Interviewer: This site on a histidine phosphatase family protein is lined with arginine, lysine and histidine, with nonpolar patches among them. How does a small binder cover such a surface without leaving charges stranded? Here are the target and our 68-residue minibinder.

Target: MMKELLLLRHAKSSWDDPSLADVERPLAPRGRRAAPRMGRELARRGWLPDRVLVSPARRAQQTWRLVAAEIGRMELAPGSGEGLYMAAPEQLLAALQEIPEKAARVLLVGHNPGMEDFASRLAGDGSEEDALERMREKFPTAAVARFAFDGRWDALSFGQARLLDFLKPRDFG

Starting binder: QRRPTREDVEYYVKNDEPYKSQSKRFLKYLEENRGSEGFSEEEARRKFFNMIIMGLSERQEDEEELLQ

Co-folded model of the target and the binder:
């Protein structure tokens, strides 16, 4: 059964208030503009998730809410995301392995460097060469990597998925 | 793009905000939780280090964007 994974790096965050704990840092104005733009792009392409995992960080939660509004998915409750804050590639993989088999398209909202490292290790044979090149250059805030794989979530492994698309907010400005 | 190092972390937690304040709060958190059931100081330090690395990486990207 074909499954899809969308990896979304949270949009640009603010450093304006140095008194905030890192997990509480919100989106910057530029990030609040980029997130809905990326949401509209996902909608235009029909890349609508049926399950979402979101880091507890404020910036990730805000990114998801802005995207969710544009794709008509405001009622999707994020799954347990506690392990996604500052997650290493292995923690991201483990979280995806807990996803119910019936989920067909999952969106994960998280952070670098773990996300870019995970995406690089997940991509295997059959990946689109242009998408790989773009992803290897930079995985910026608000970027989306789209993967597909055949198999079960609980058996997902590094190297198994095909990177099909890599979108950057700069693409749509 | 160069990924932040342990030396970078040590420099910024000593010299620059918000990393100095984050380090101070983290050390207080360690003191308050040392000896608590289920608390691992090793794991807490690893998570703190990763948090600083994540923030430094974002800062470097912001600076790179300004230069381009």

Designer: Mostly through its third helix, where methionines rest against the target's Met86 and acidic residues meet its positive charges. All the structures and outcomes we discuss are computed predictions, not measurements. Each candidate is compared with the template, the best design so far.

Interviewer: Start in that third helix, with Met54 to Phe, Glu58 to Met and Glu61 to Tyr.

Designer: That ranks worse, with no reliable placement on the target. Met54 lies against the target's Tyr85, Met86 and His111, Glu58 pairs with its Arg25 and Arg59, and Glu61 with its Arg9. Trading acids for bulky neutral groups probably suits this basic pocket poorly, though no single change can be blamed.

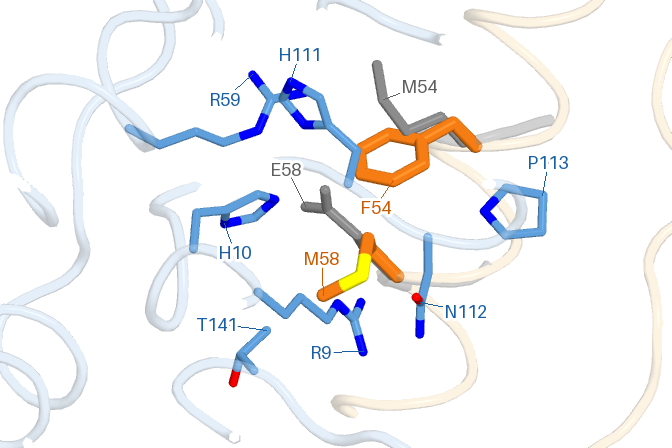
Glu58 to Met and Met54 to Phe, overlaid on the template's pose near the target's Arg9, His10, Arg59 and His111, with old side chains gray, new ones orange and target residues blue. Here and below, any dashes link polar atoms that lie close in one sampled model; the text goes by what most predictions agree on, which may be fewer bonds.

Interviewer: What about Lys47 to Gly with Met54 to Leu, in the same helix?

Designer: It also ranks worse, and the pose is uncertain. Lys47 only grazes the target's Met86, but glycine may loosen the helix, and branched leucine may fit differently from flexible methionine. The template stays.

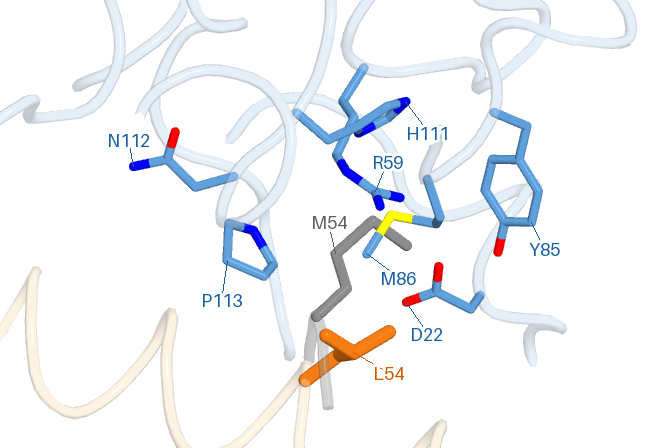
Met54 to Leu, with the target's Tyr85, Met86 and His111.

Interviewer: And the neighboring pair, Asn50 to Val and Met51 to Leu?

Designer: This candidate ranks better and becomes the template. Val50 settles against the target's Met86, which Asn50 hardly reaches, while Leu51 keeps methionine's contacts with Asp22 and Met86. The binder's Pro18 loses touch with the target's Pro18. Closer nonpolar packing may explain the gain, but the credit belongs to the pair.

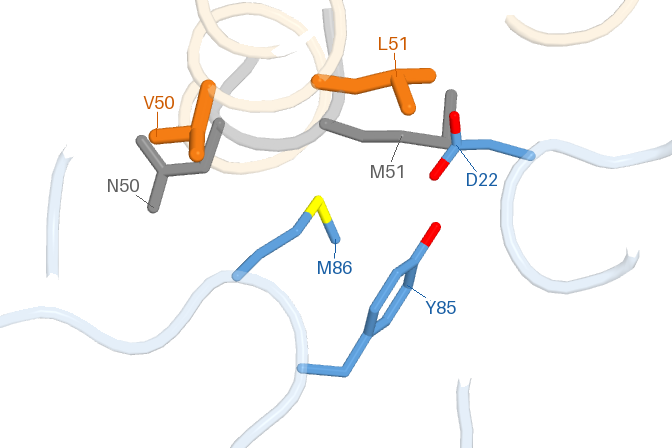
Met51 to Leu and Asn50 to Val, with the target's Asp22, Tyr85 and Met86.

Interviewer: Next, Gln22 to Phe in the second helix, with Lys47 to Ala and Arg59 to Lys in the third.

Designer: The ranking is about level, so we keep the template. Phe22 leans more fully on the target's Asp22, and the binder's Tyr19 and Glu58 pick up packing. However, Ala47 nearly loses the target's Met86, and Lys59 gives up arginine's contact with Trp15. Gains and losses may cancel.

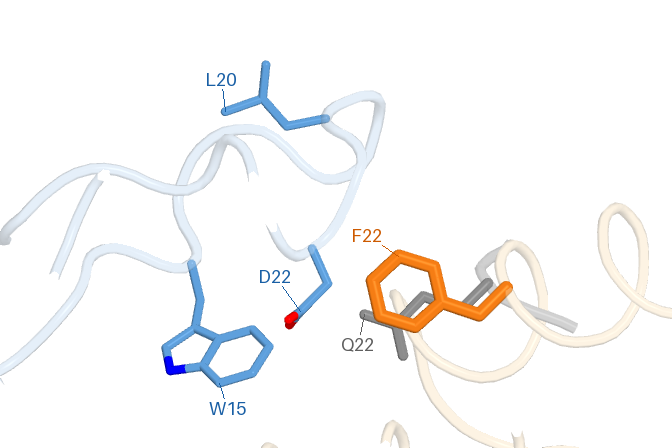
Gln22 to Phe, with the target's Trp15, Leu20 and Asp22.

Interviewer: What does Glu58 to Gly do by itself?

Designer: It ranks far worse, and no dependable pose emerges. Glu58 hydrogen-bonds to the target's Ser13 and forms a salt bridge with its Arg25. Glycine can do neither and also favors helices poorly, so both effects may contribute.

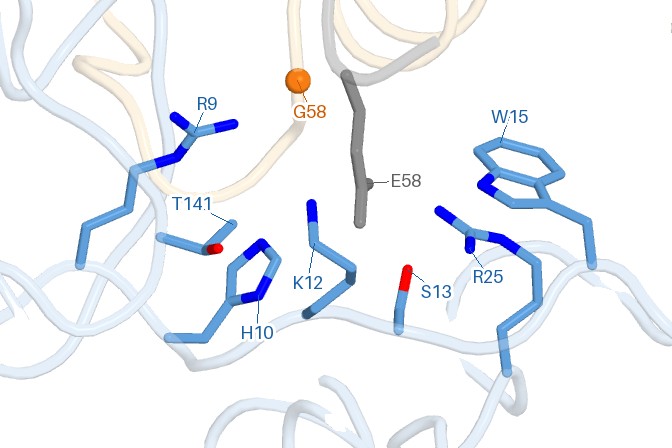
Glu58 to Gly, overlaid on the template's pose near the target's Lys12, Ser13 and Arg25.

Interviewer: And Glu64 to Asp, toward the end of that helix?

Designer: The ranking is essentially unchanged, and Glu64 stays. The shorter acid loses the salt bridge to the target's Lys138, which suggests that this pairing contributes little.

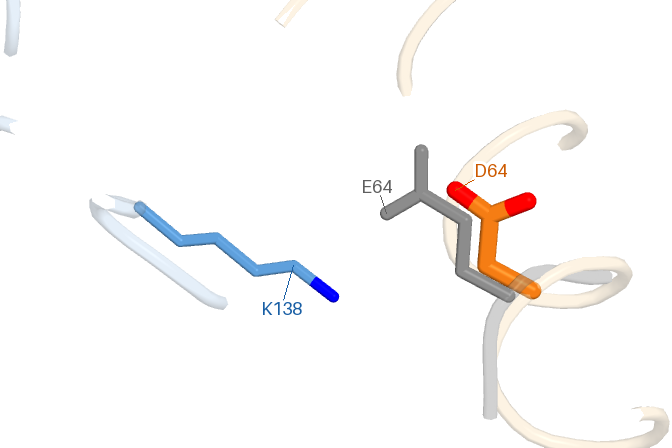
Glu64 to Asp, with the target's Lys138.

Interviewer: How does Met54 to Glu fare?

Designer: Far better, and it is the new template. Glutamate keeps methionine's packing against the target's Met86 and His111, adds hydrogen bonds to His10 and His111, and forms a salt bridge with Arg59. The binder's Arg3, Tyr19 and Gln22 gain contacts too, although its Glu58 loses the target's Arg25 and its Arg59 leaves Trp15.

This change comes alone, so it earns the credit. Phosphatase pockets accommodate a negative phosphate group, and a carboxylate plausibly satisfies polar groups that methionine merely covers.

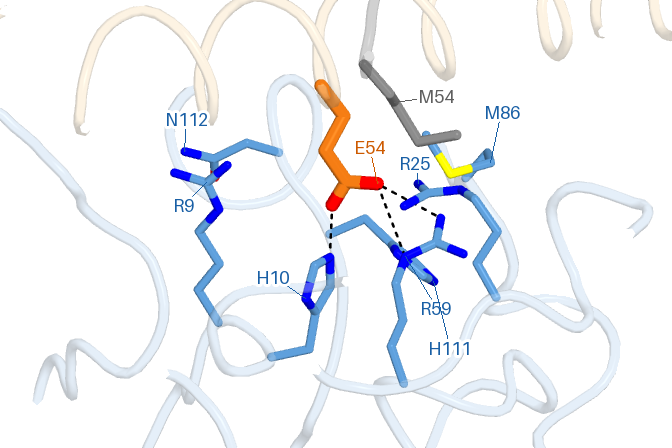
Met54 to Glu, with the target's His10, Arg59, Met86 and His111.

Interviewer: Now take Glu54 to Asp together with Glu58 to Lys.

Designer: The result ranks far worse, without a trustworthy pose. Aspartate may be too short to reach the target's histidines and Arg59. Lysine replaces an acid that hydrogen-bonds to the target's Ser13 and Lys12 backbone, bringing positive charge into basic surroundings. Either could be responsible.

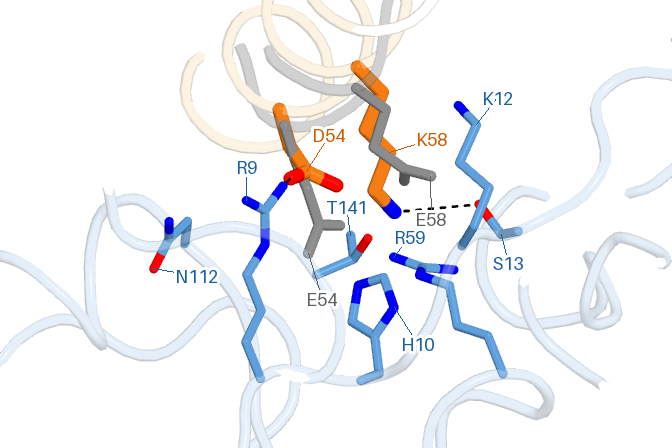
Glu58 to Lys and Glu54 to Asp, with the target's His10, Lys12, Ser13 and Arg59.

Interviewer: What about Arg3 to Asn, in the opening loop, with Glu54 to Arg?

Designer: Again the candidate ranks far worse and cannot be placed reliably. Asn3 cannot replace arginine's salt bridges to the target's Glu116 and Asp117. Arg54 reverses the charge that pairs with the target's Arg59, so repulsion is a likely factor, though the changes are not separated.

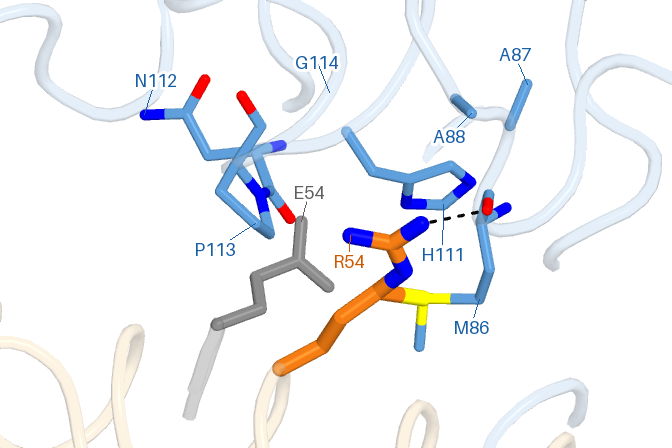
Glu54 to Arg, with the target's Met86, His111, Asn112 and Pro113.

Interviewer: Then Glu17 to Pro in the second helix, with Val50 to Asn, restoring the starting residue.

Designer: That ranks better, and both carry forward. Position 17 makes no lasting target contact either way, while Asn50 keeps the target's Pro113 but leaves Met86. New hydrogen bonds run from the binder's Gln22 to the backbone of Asp22, from Glu54 to the backbone of Asn112, and from Ser57 to Arg9. Proline might stiffen the start of its helix, but that is inference. Valine at 50 is evidently dispensable here.

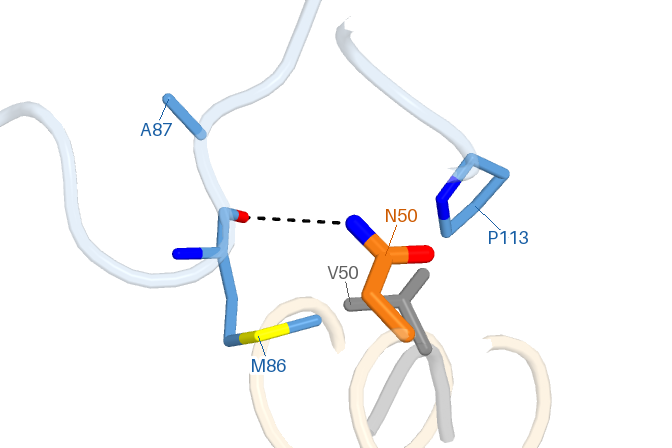
Val50 to Asn, with the target's Met86, Ala87 and Pro113.

Interviewer: Consider Val13 to Thr in the first helix, with Ser57 to Phe and Leu66 to Ala in the third.

Designer: The trio ranks better and becomes the template. Position 57 trades its hydrogen bond with the target's Arg9 for a ring lying across Asn112, Pro113 and Glu116. The binder's Glu58 swaps a backbone hydrogen bond to the target's Lys12 for a salt bridge, and Glu61 stops packing against Lys138. Positions 13 and 66 have no persistent target contact, so the ring is the likeliest contributor, though it is not tested alone.

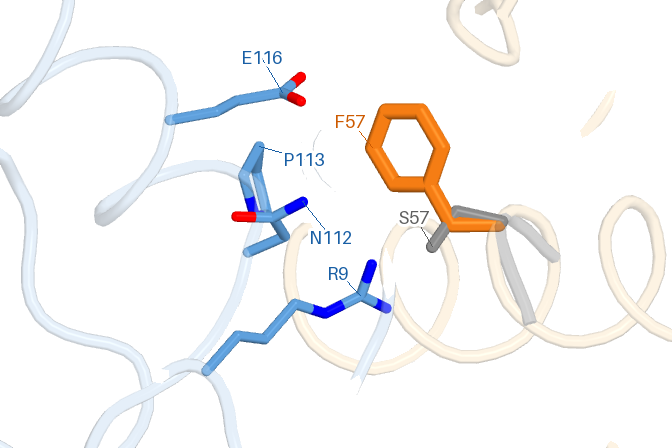
Ser57 to Phe, with the target's Arg9, Asn112, Pro113 and Glu116.

Interviewer: Suppose two acids become amides, Glu54 to Asn and Glu58 to Gln.

Designer: That ranks far worse, leaving the pose unresolved. Amides can hydrogen-bond, but cannot reproduce Glu54's salt bridge to the target's Arg59 or Glu58's to Lys12. Polarity alone seems insufficient, although asparagine also shortens the reach.

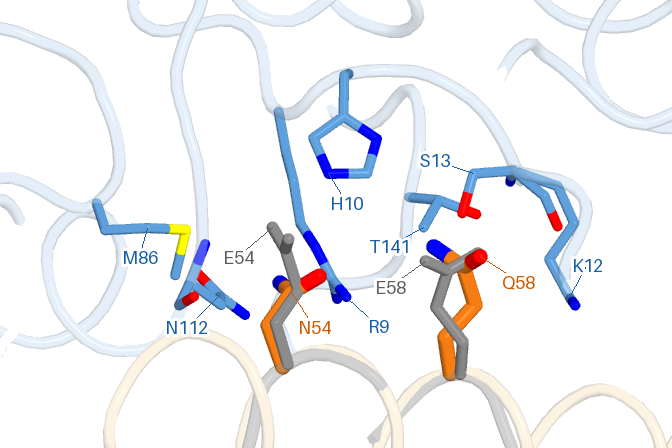
Glu58 to Gln and Glu54 to Asn, overlaid on the template's pose near the target's His10, Lys12, Ser13 and Asn112.

Interviewer: What happens with the binder's Arg25 to Val, in the second helix?

Designer: It ranks worse. Valine still touches the target's Ala21 but loses arginine's hydrogen bond to the Ser19 backbone. Glu58 regains its backbone hydrogen bond to the target's Lys12, apparently without compensating. Valine's weaker preference for helices may also matter.

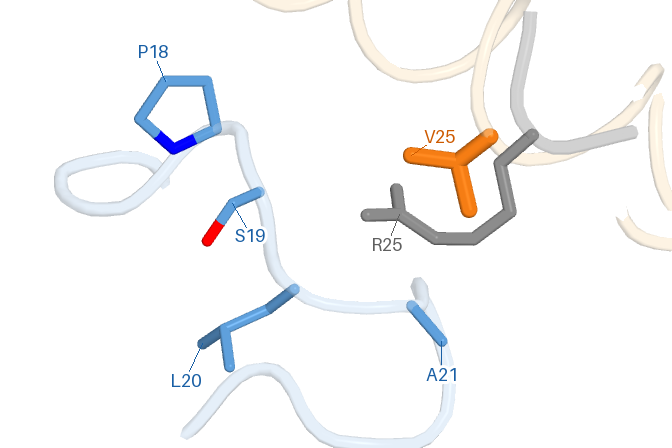
The binder's Arg25 to Val, with the target's Ser19, Leu20 and Ala21.

Interviewer: And Arg46 to Gln, in the third helix?

Designer: This one ranks worse too. Arg46 hydrogen-bonds to the target's Gln91 and Met86 backbone, whereas the shorter glutamine holds no steady contact. The binder's Glu43 also loses Gln91, and its Glu65 loses Arg170. Arginine's long reach may help seat the whole helix.

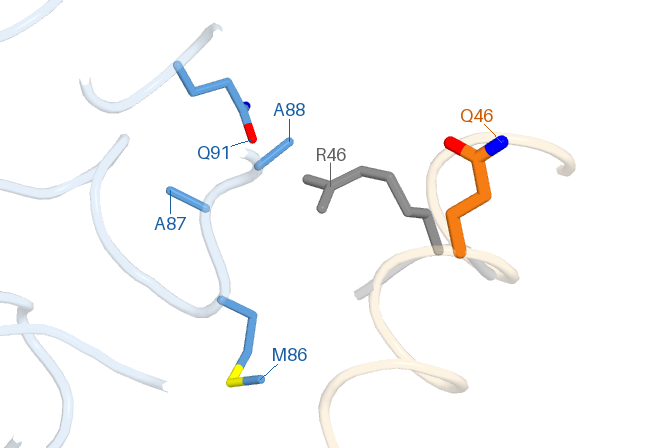
Arg46 to Gln, with the target's Met86, Ala87 and Gln91.

Interviewer: How about Gln22 to His with Glu54 to Asn?

Designer: It ranks far worse, with no convincing pose. Gln22 rests on the target's Trp15 and hydrogen-bonds to the backbone of Leu20 and Asp22, which histidine may not manage. Asn54 again removes the pocket's acid, this time with Glu58 intact. That points toward position 54 without clearing His22.

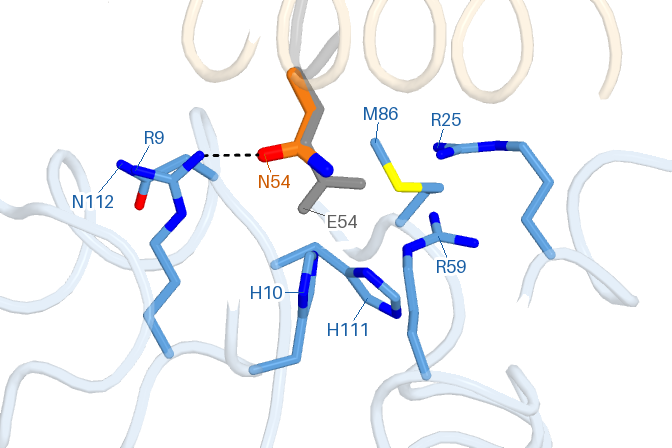
Glu54 to Asn, with the target's His10, Arg59, His111 and Asn112.

Interviewer: Which design comes out best overall?

Designer: The standing template, which differs from the start by Val13 to Thr, Glu17 to Pro, Met51 to Leu, Met54 to Glu, Ser57 to Phe and Leu66 to Ala. It ranks far better than the start, and its interface is predicted with confidence.

Final binder: QRRPTREDVEYYTKNDPPYKSQSKRFLKYLEENRGSEGFSEEEARRKFFNLIIEGLFERQEDEEEALQ

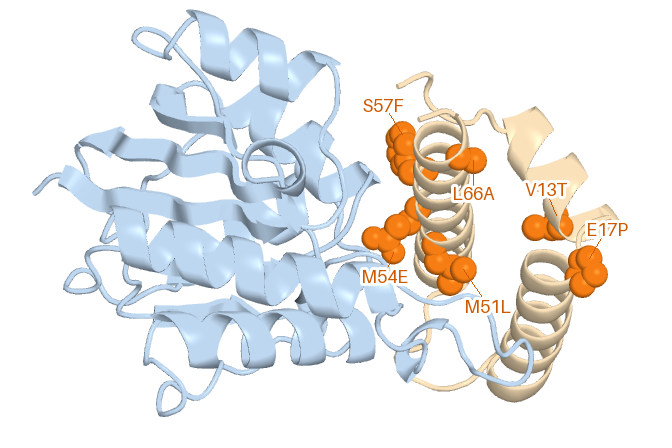
The final complex, with the target pale blue, the binder pale orange and side chains that differ from the start as orange spheres.

Interviewer: So what does this target want from a binder?

Designer: The predictions favor two glutamates on one helix face: Glu54 reaching the target's His10, His111 and Arg59, and Glu58 meeting its Lys12 and Ser13. Beside them, the best design lays Leu51 on the target's Met86 and Phe57 on its Pro113, though both arrive with other changes. At the edges, the predictions favor long hydrogen-bond donors, the binder's Arg25 and Arg46, which reach the target's backbone.

The binder's Arg3 pairs with the target's Glu116 and Asp117, and its Glu61, Asp62 and Glu65 meet further basic residues, but none is tested singly. Positions 50 and 64 look more forgiving. Above all, the predictions argue against neutralizing or reversing the charges at 54 and 58, and against shortening the arginines at 25 and 46.